# Designing a minibinder for a Deinococcus response regulator

The surface this binder covers, on a response regulator from Deinococcus sonorensis, is made of helices, a short strand and adjoining loops. It offers aromatic and aliphatic side chains, exposed backbone groups and a scattering of charges. The binder is a helical miniprotein of 69 residues.

Target sequence, possibly one domain of the protein: MLSAPDLLLVEDNNATGTLILSALSYVTPAPRCQIVPSGEAALSVLSAAEGPAQWPRLIVLDLILPGMSGFSLLRHLSDHPQLCRIPVVVLSVSHAEDDILASYKGYASSYLVKPHTFDDWVHMFQALLDFWLRTATLVPRRL

Starting binder: MIEEFRRRARAILREGDREEARRLLREAIEFARRSKLKIYGLVAAQGLLTIVDPDSEELRRLIIEAARS

Computed backbone of the complex, before any changes:
């Protein structure tokens, strides 16, 4: 019986995926990560889950994907009556201010620029997991 | 400092104190502007905004500016 992952990573580049898994091994506590190579694969995994207990606690999404665009995936998630509760972090290759602004206007919970060093990747994921897995809940955002 | 920030954030979010959440969000923005560990401030600010004040264009603009500084 497989438990739900902490993190669903939508990333088609194998080298980037390997780098991220390596960085996650230095995060405390280390999260369970599932990688899928496309927006379609992400939706398939999420649709197969039998309820919130099987959902990831955080989705990390590369905007540049084959097939379904990262923006289109983001829209599908934000429009879904239940999946919209899963925080989605968009990763950008940096310097694409139009992409950053579009992610902000297009329903992202957060956006971050891909860092340049391995240590910064570790810091970024530590910050993300600290906030979304250890500080906040997936409960509605109304206070 | 980062651990204390997290403890404050958990308490604020549990209690639903929106004004304290906005104050903490602004502190996270300032941390991001001044610190080499900018990412912790940015993630915290973005998270607090999303949870407690998602429609604030002012706070979102401040976060974007801090990310670019």
């Amino acid at each position: 019986m497989l438990s739900a992952p902490d993190l669903l990573l939508v990333e088609d580049n194998n080298a980037t995926g390997t780098l991220i898994l390596s960085a996650l091994s230095y995060v405390t506590p280390a999260p369970r990560c599932q990688i899928v190579p496309s927006g379609e694969a992400a939706l398939s995994v999420l649709s197969a889950a039998e309820g919130p207990a099987q959902w990831p606690r955080l989705i990390v999404l590369d905007l540049i994907l084959p097939g379904m665009s990262g923006f289109s995936l983001l829209r599908h998630l934000s429009d879904h009556p239940q999946l919209c509760r899963i925080p989605v972090v968009v990763l950008s290759v940096s310097h694409a201010e139009d992409d950053i602004l579009a992610s902000y206007k297009g329903y992202a919970s957060s956006y971050l620029v891909k860092p340049h060093t391995f240590d910064d990747w570790v810091h970024m994921f530590q910050a993300l997991l600290d906030f979304w897995l250890r500080t906040a809940t997936l409960v509605p955002r109304r206070l | 400092m980062i651990e204390e920030f997290r403890r404050r954030a958990r308490a604020i979010l549990r209690e639903g104190d929106r004004e304290e959440a906005r104050r903490l969000l602004r502190e996270a923005i300032e941390f991001a502007r001044r610190s080499k560990l900018k990412i912790y401030g940015l993630v915290a600010a973005q998270g607090l905004l999303t949870i407690v004040d998602p429609d604030s264009e002012e706070l979102r603009r401040l976060i974007i500016e801090a990310a670019r500084s």

All structures and binding outcomes here are computational estimates, and none has been measured. Each mutant is made from the best design so far and compared with it.

1. What does L13I do in the binder's first helix? Leu13 rests against target Ala136. Prediction: a large loss in binding. The mutant has no reliable modelled pose. Isoleucine branches closer to the backbone and may fit the helix less well, though the contacts do not explain so large an effect.

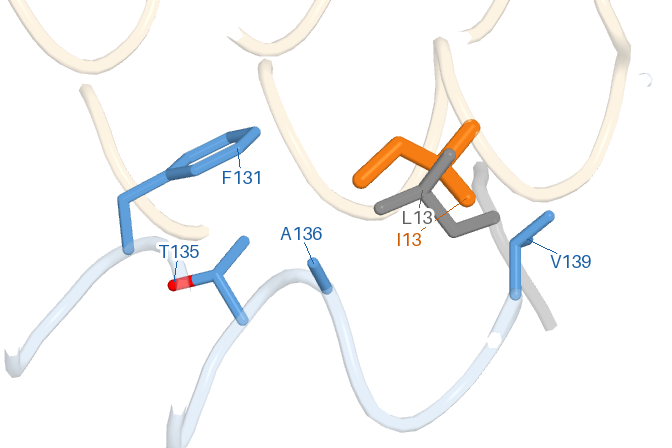
L13I, with the old side chain gray, the new one orange, and target Phe131, Thr135, Ala136 and Val139 blue. In every panel, a dashed line is a polar contact in that particular model; a bond that most other predictions lack is treated as absent in the text.

2. How do I39A and Q46T fare together in the third helix? Ile39 lies against target Leu112, His123 and Met124, while Gln46 hydrogen-bonds to target Ser110 and the Tyr111 backbone. Prediction: the pair is strongly disfavored by the calculation. Both shorter side chains only graze the target, and those hydrogen bonds disappear. Lost reach is the likely cause, but either replacement could be responsible.

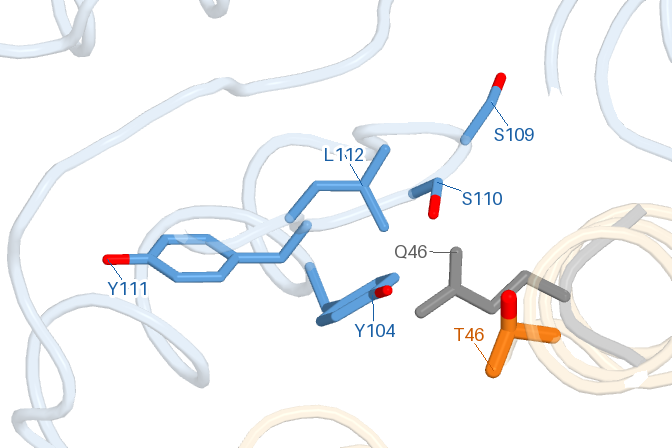
Q46T beside target Tyr104, Ser109, Ser110 and Tyr111.

3. What happens with A44Y? Ala44, in the third helix, only brushes target Phe131. Prediction: a gain in binding, making this the best design so far. Tyr44 packs against Phe131, and binder Arg10 picks up target Leu138, although binder Ile39 leaves target Leu112. The ring probably covers hydrophobic surface that alanine could hardly reach.

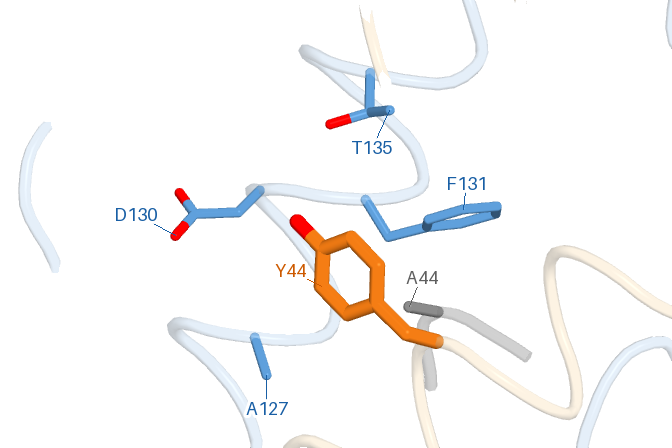
A44Y with target Ala127, Asp130, Phe131 and Thr135.

4. What is the effect of adding a charge with I39E? Ile39 now sits against target Asp120 and Met124. Prediction: binding is expected to be weaker. Glu39 keeps the Met124 contact but loses Asp120, and new contacts elsewhere do not compensate. A carboxylate probably suits neither the oily methionine nor the negatively charged aspartate.

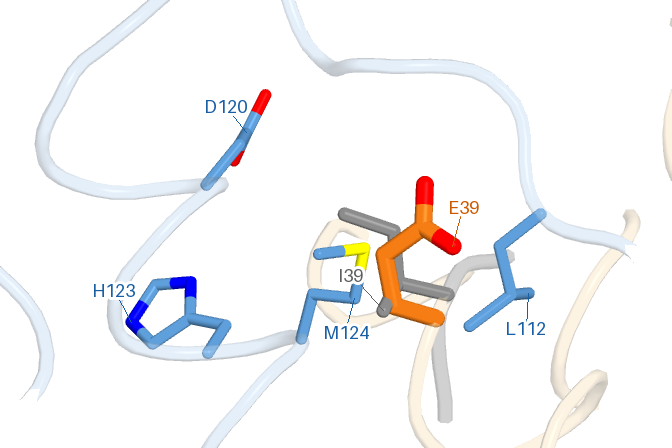
I39E near target Leu112, Asp120, His123 and Met124.

5. How does T50V, which trades a hydroxyl for a methyl, affect the third helix? Thr50 hydrogen-bonds to the backbone of target Ser109 and touches both Ser109 and Trp132. Prediction: computed binding is greatly reduced. No dependable complex emerges. Valine has nearly the same shape as threonine, so the trouble may be a nonpolar group facing polar backbone.

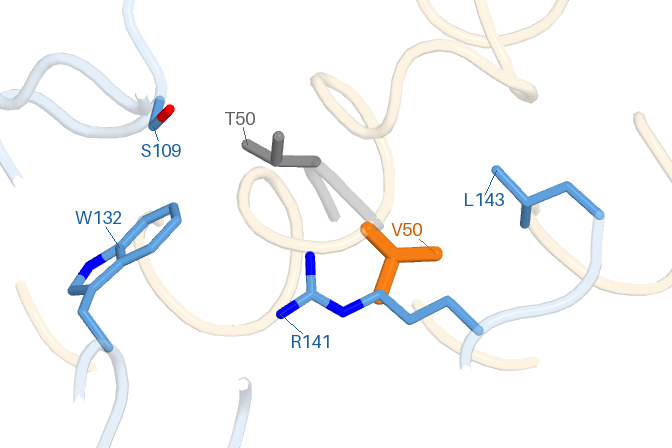
T50V with target Ser109, Trp132, Arg141 and Leu143.

6. What follows from removing a hydroxyl with Y44F? Tyr44 leans on target Phe131. Prediction: the calculation disfavors the replacement, so tyrosine stays. Phe44 still meets Phe131 and also touches target Asp130, which gains a hydrogen bond from binder Tyr40 and loses its salt bridge to binder Arg6. The hydroxyl may help position the ring beside these polar groups, although it has no steady hydrogen bond to the target in the best design so far.

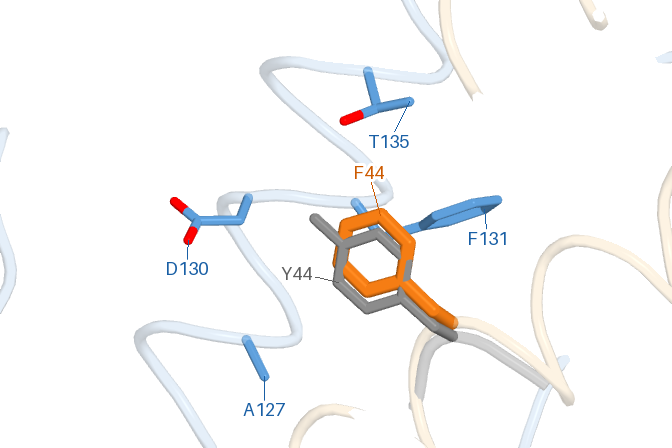
Y44F alongside target Ala127, Asp130, Phe131 and Thr135.

7. What does V43Y change in the third helix? Val43 nestles among target Leu112, Ala127 and Leu128. Prediction: a large loss in binding. Tyr43 keeps Leu112 but contacts target Met124 in place of Ala127 and Leu128, while binder Ile51 and Val52 lose contacts with target Leu143. The ring is probably too large for this site and shifts the helix.

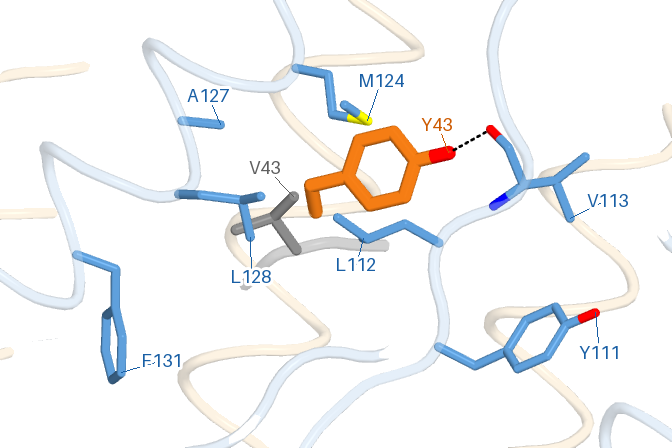
V43Y among target Leu112, Met124, Ala127, Leu128 and Phe131.

8. Does the one-carbon difference of I39V matter? Ile39 contacts target Asp120 and Met124. Prediction: computed binding is essentially unchanged, and isoleucine is retained. Val39 lies against target His123 and Met124, with minor additions elsewhere, including a hydrogen bond from binder Tyr44 to target Thr135. Either branched hydrophobic side chain seems able to cover the methionine.

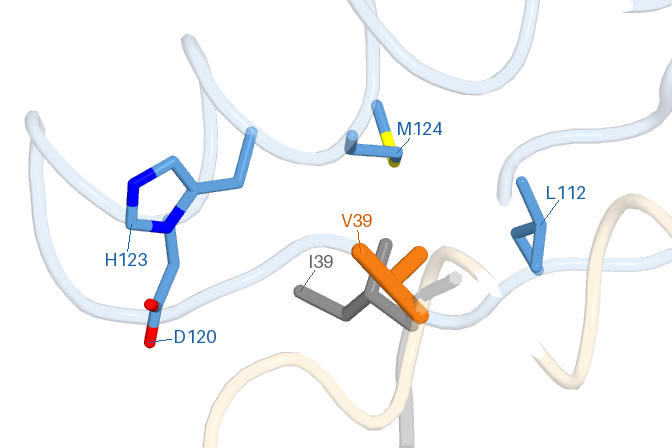
I39V beside target Leu112, Asp120, His123 and Met124.

9. What comes of pairing Y40F with T50S in the third helix? Tyr40 only skims target Ala127; Thr50 hydrogen-bonds to the target's Ser109 backbone and packs against Ser109 and Trp132. Prediction: modelled binding is improved, and both replacements are carried forward. Phe40 has no lasting target contact, Ser50 touches Ser109 without the hydrogen bond, and binder Ile51 and Val52 lose contacts with target Leu143. These changes do not explain the gain, and neither replacement can take sole credit. Given the result for valine, small size or polarity may matter more at position 50 than that particular bond.

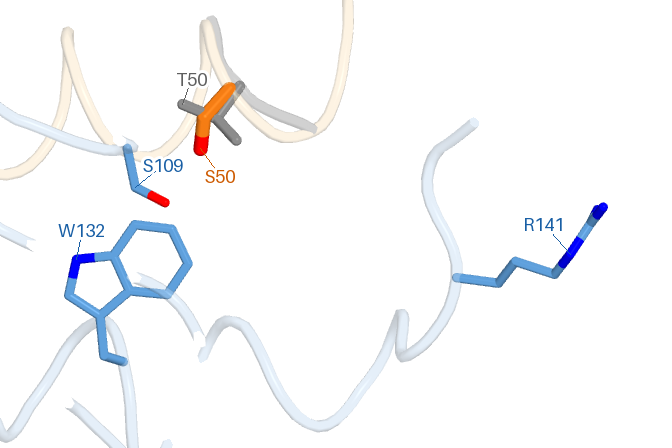
T50S with target Ser109, Trp132 and Arg141.

10. How does the binder respond to Y44N with R61K? Tyr44 covers target Phe131, and Arg61, in the fourth helix, forms a salt bridge with target Glu97. Prediction: the pair is expected to be very harmful. The binder cannot be placed with confidence. Lysine keeps the positive charge, so losing the aromatic ring is the likelier cause, though the two are not tested separately.

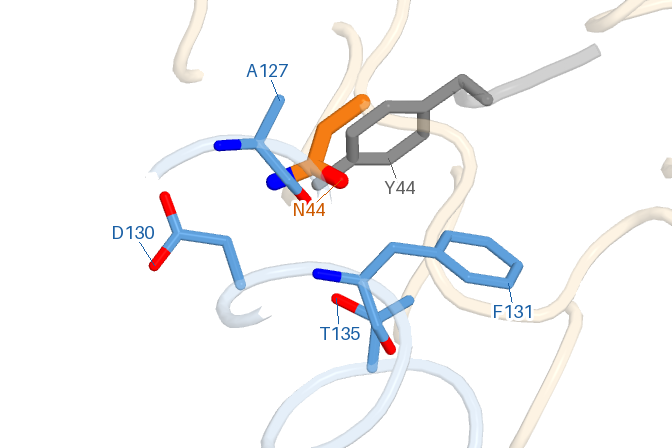
Y44N laid onto the earlier design's pose, near target Ala127, Asp130, Phe131 and Thr135.

11. What do two aromatic replacements, R10Y and I51F, bring? Arg10, in the first helix, hydrogen-bonds to the backbone of target Arg134 and touches Thr135. Ile51, in the third, sits on target Phe131 and Trp132. Prediction: modelled binding is much weaker. Tyr10 meets target Thr135 and Leu138 but lacks the hydrogen bond. Phe51 adds target Ala136, while binder Leu13 and Ser50 lose their packing. The rings may push neighboring residues off the surface, but the blame cannot be divided.

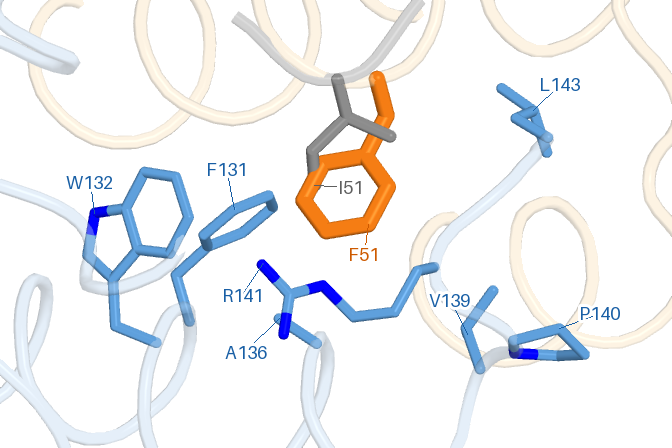
I51F among target Phe131, Trp132, Ala136 and Val139.

12. What about two aspartates, Y44D and P54D? Tyr44 rests on target Phe131, whereas Pro54 lies in a binder loop with no persistent target contact. Prediction: a large loss in binding. No credible bound arrangement is found. Putting a charge against Phe131 is plausibly costly, and removing proline could also loosen the loop.

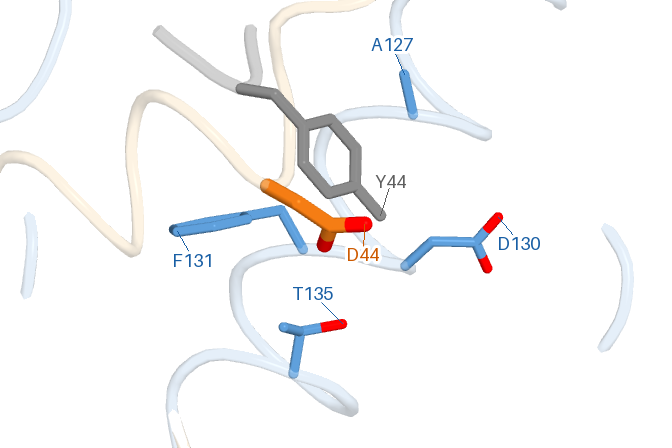
Y44D overlaid on the earlier design's pose, with target Ala127, Asp130, Phe131 and Thr135.

13. How do V52E and I64Q play out? Val52, late in the third helix, now has no steady partner on the target, while Ile64, in the fourth, touches target Ile100. Prediction: computed binding is reduced. Glu52 finds no partner either, Gln64 still meets Ile100, and binder Val43 loses target Leu112. A polar amide is probably a poorer match for Ile100, although the new charge may contribute too.

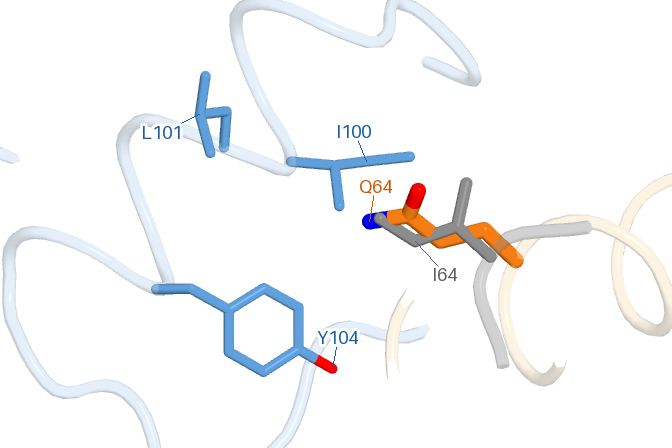
I64Q beside target Ile100, Leu101 and Tyr104.

14. What does V52L do by itself? Val52 makes no consistent contact with the target. Prediction: the replacement is favored by the calculation, and this mutant becomes the best design so far. Leu52 packs against target Leu143, although binder Arg10 gives up its hydrogen bond to the target's Arg134 backbone. Leucine's extra length probably bridges a gap between the two nonpolar side chains.

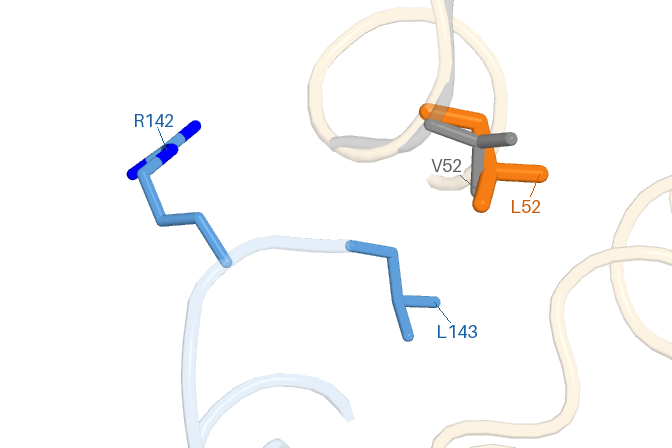
V52L next to target Arg142 and Leu143.

15. What is the result of L48N in the third helix? Leu48 presses against target Phe131. Prediction: binding is expected to be far weaker. The calculation yields no trustworthy pose. Asparagine is close to leucine in size, but its amide is costly to bury without hydrogen-bond partners, which may be the problem beside this ring.

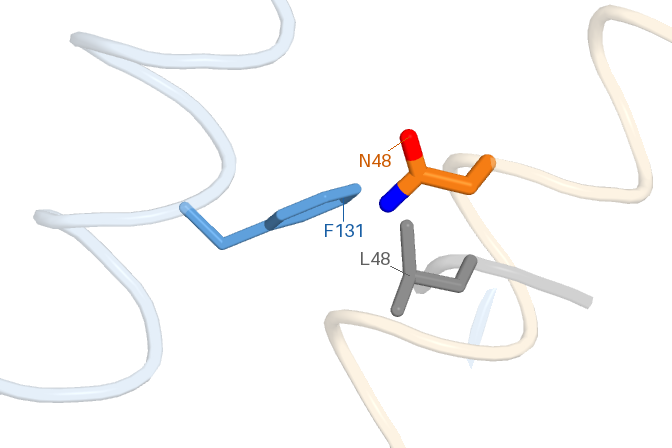
L48N with target Phe131.

16. How does I51A affect the interface? Ile51 now contacts target Phe131, Ala136 and Val139. Prediction: a large loss in binding. Ala51 merely grazes target Val139 and Leu143. Farther away, binder Gln46 loses its hydrogen bond to target Ser110, and binder Arg68 its salt bridge to target Glu97. Isoleucine's bulk may therefore help seat the whole binder.

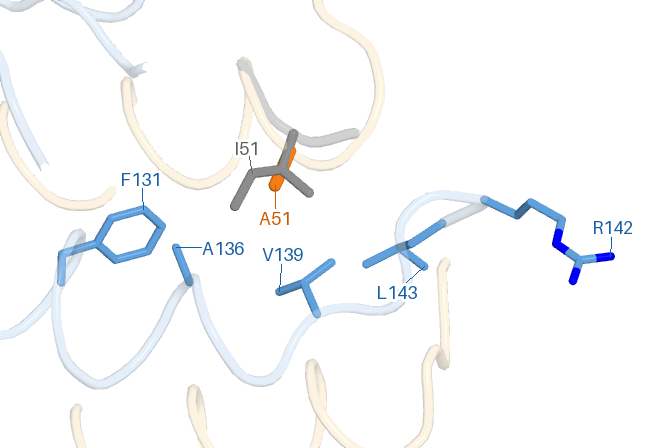
I51A near target Phe131, Ala136, Val139 and Leu143.

17. What happens when L48P accompanies L52T? Leu48 lies on target Phe131, and Leu52 on target Leu143. Prediction: the calculation strongly disfavors the pair. The mutant has no well-defined position on the target. Proline probably disrupts the third helix, and threonine may fall short of Leu143, but their effects cannot be separated.

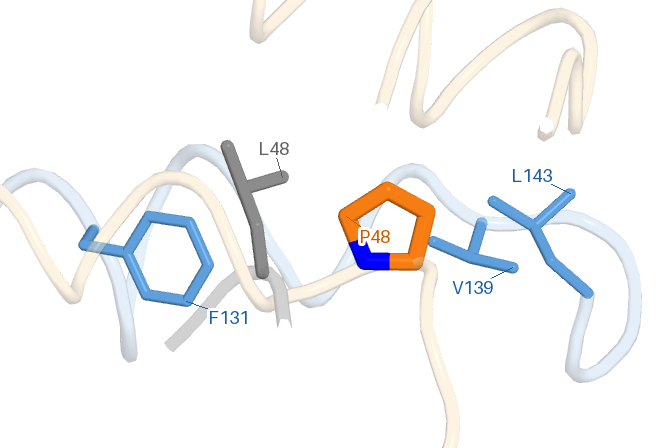
L48P placed on the earlier design's pose, with target Phe131, Val139 and Leu143.

The best design overall is mutant 14, which carries Y40F, A44Y, T50S and V52L. Its predicted binding is much stronger than that of the starting design, and its interface is modelled with confidence.

Final binder: MIEEFRRRARAILREGDREEARRLLREAIEFARRSKLKIFGLVYAQGLLSILDPDSEELRRLIIEAARS

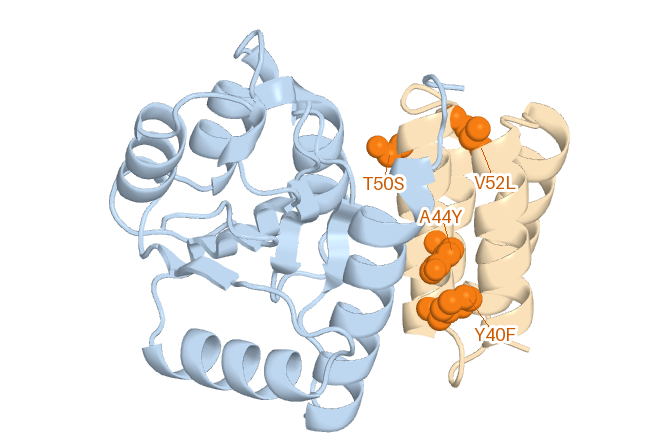
The whole final complex, with the target pale blue, the binder pale orange and side chains that differ from the start as orange spheres.

For this target, the predictions favor a helix that lays well-sized hydrophobic side chains around Phe131. On the binder, that means tyrosine at 44, preferred over alanine or phenylalanine, with leucine at 48 and isoleucine at 51. Position 43 suits a compact valine against target Leu112, Ala127 and Leu128. Position 39 takes isoleucine or valine against target Met124, and leucine at 52 reaches target Leu143.

Polar contacts border this patch in the final model. Binder Gln46 hydrogen-bonds to the target strand at Ser110 and Tyr111, and a small hydroxyl-bearing residue at 50 appears to suit target Ser109, though serine is tested only alongside Y40F. Binder Arg6 pairs with target Asp130, Arg61 and Arg68 with target Glu97, and Arg60 with target Tyr104, but no mutant isolates their contributions.

The predictions argue against a negative charge at binder position 39, a large ring at 43, a polar amide at 48, alanine at 51, and even the modest changes to isoleucine at 13 or valine at 50. Mutants with short polar residues at 44, proline at 48 or phenylalanine at 51 are also disfavored, although each carries a second replacement that may share the blame.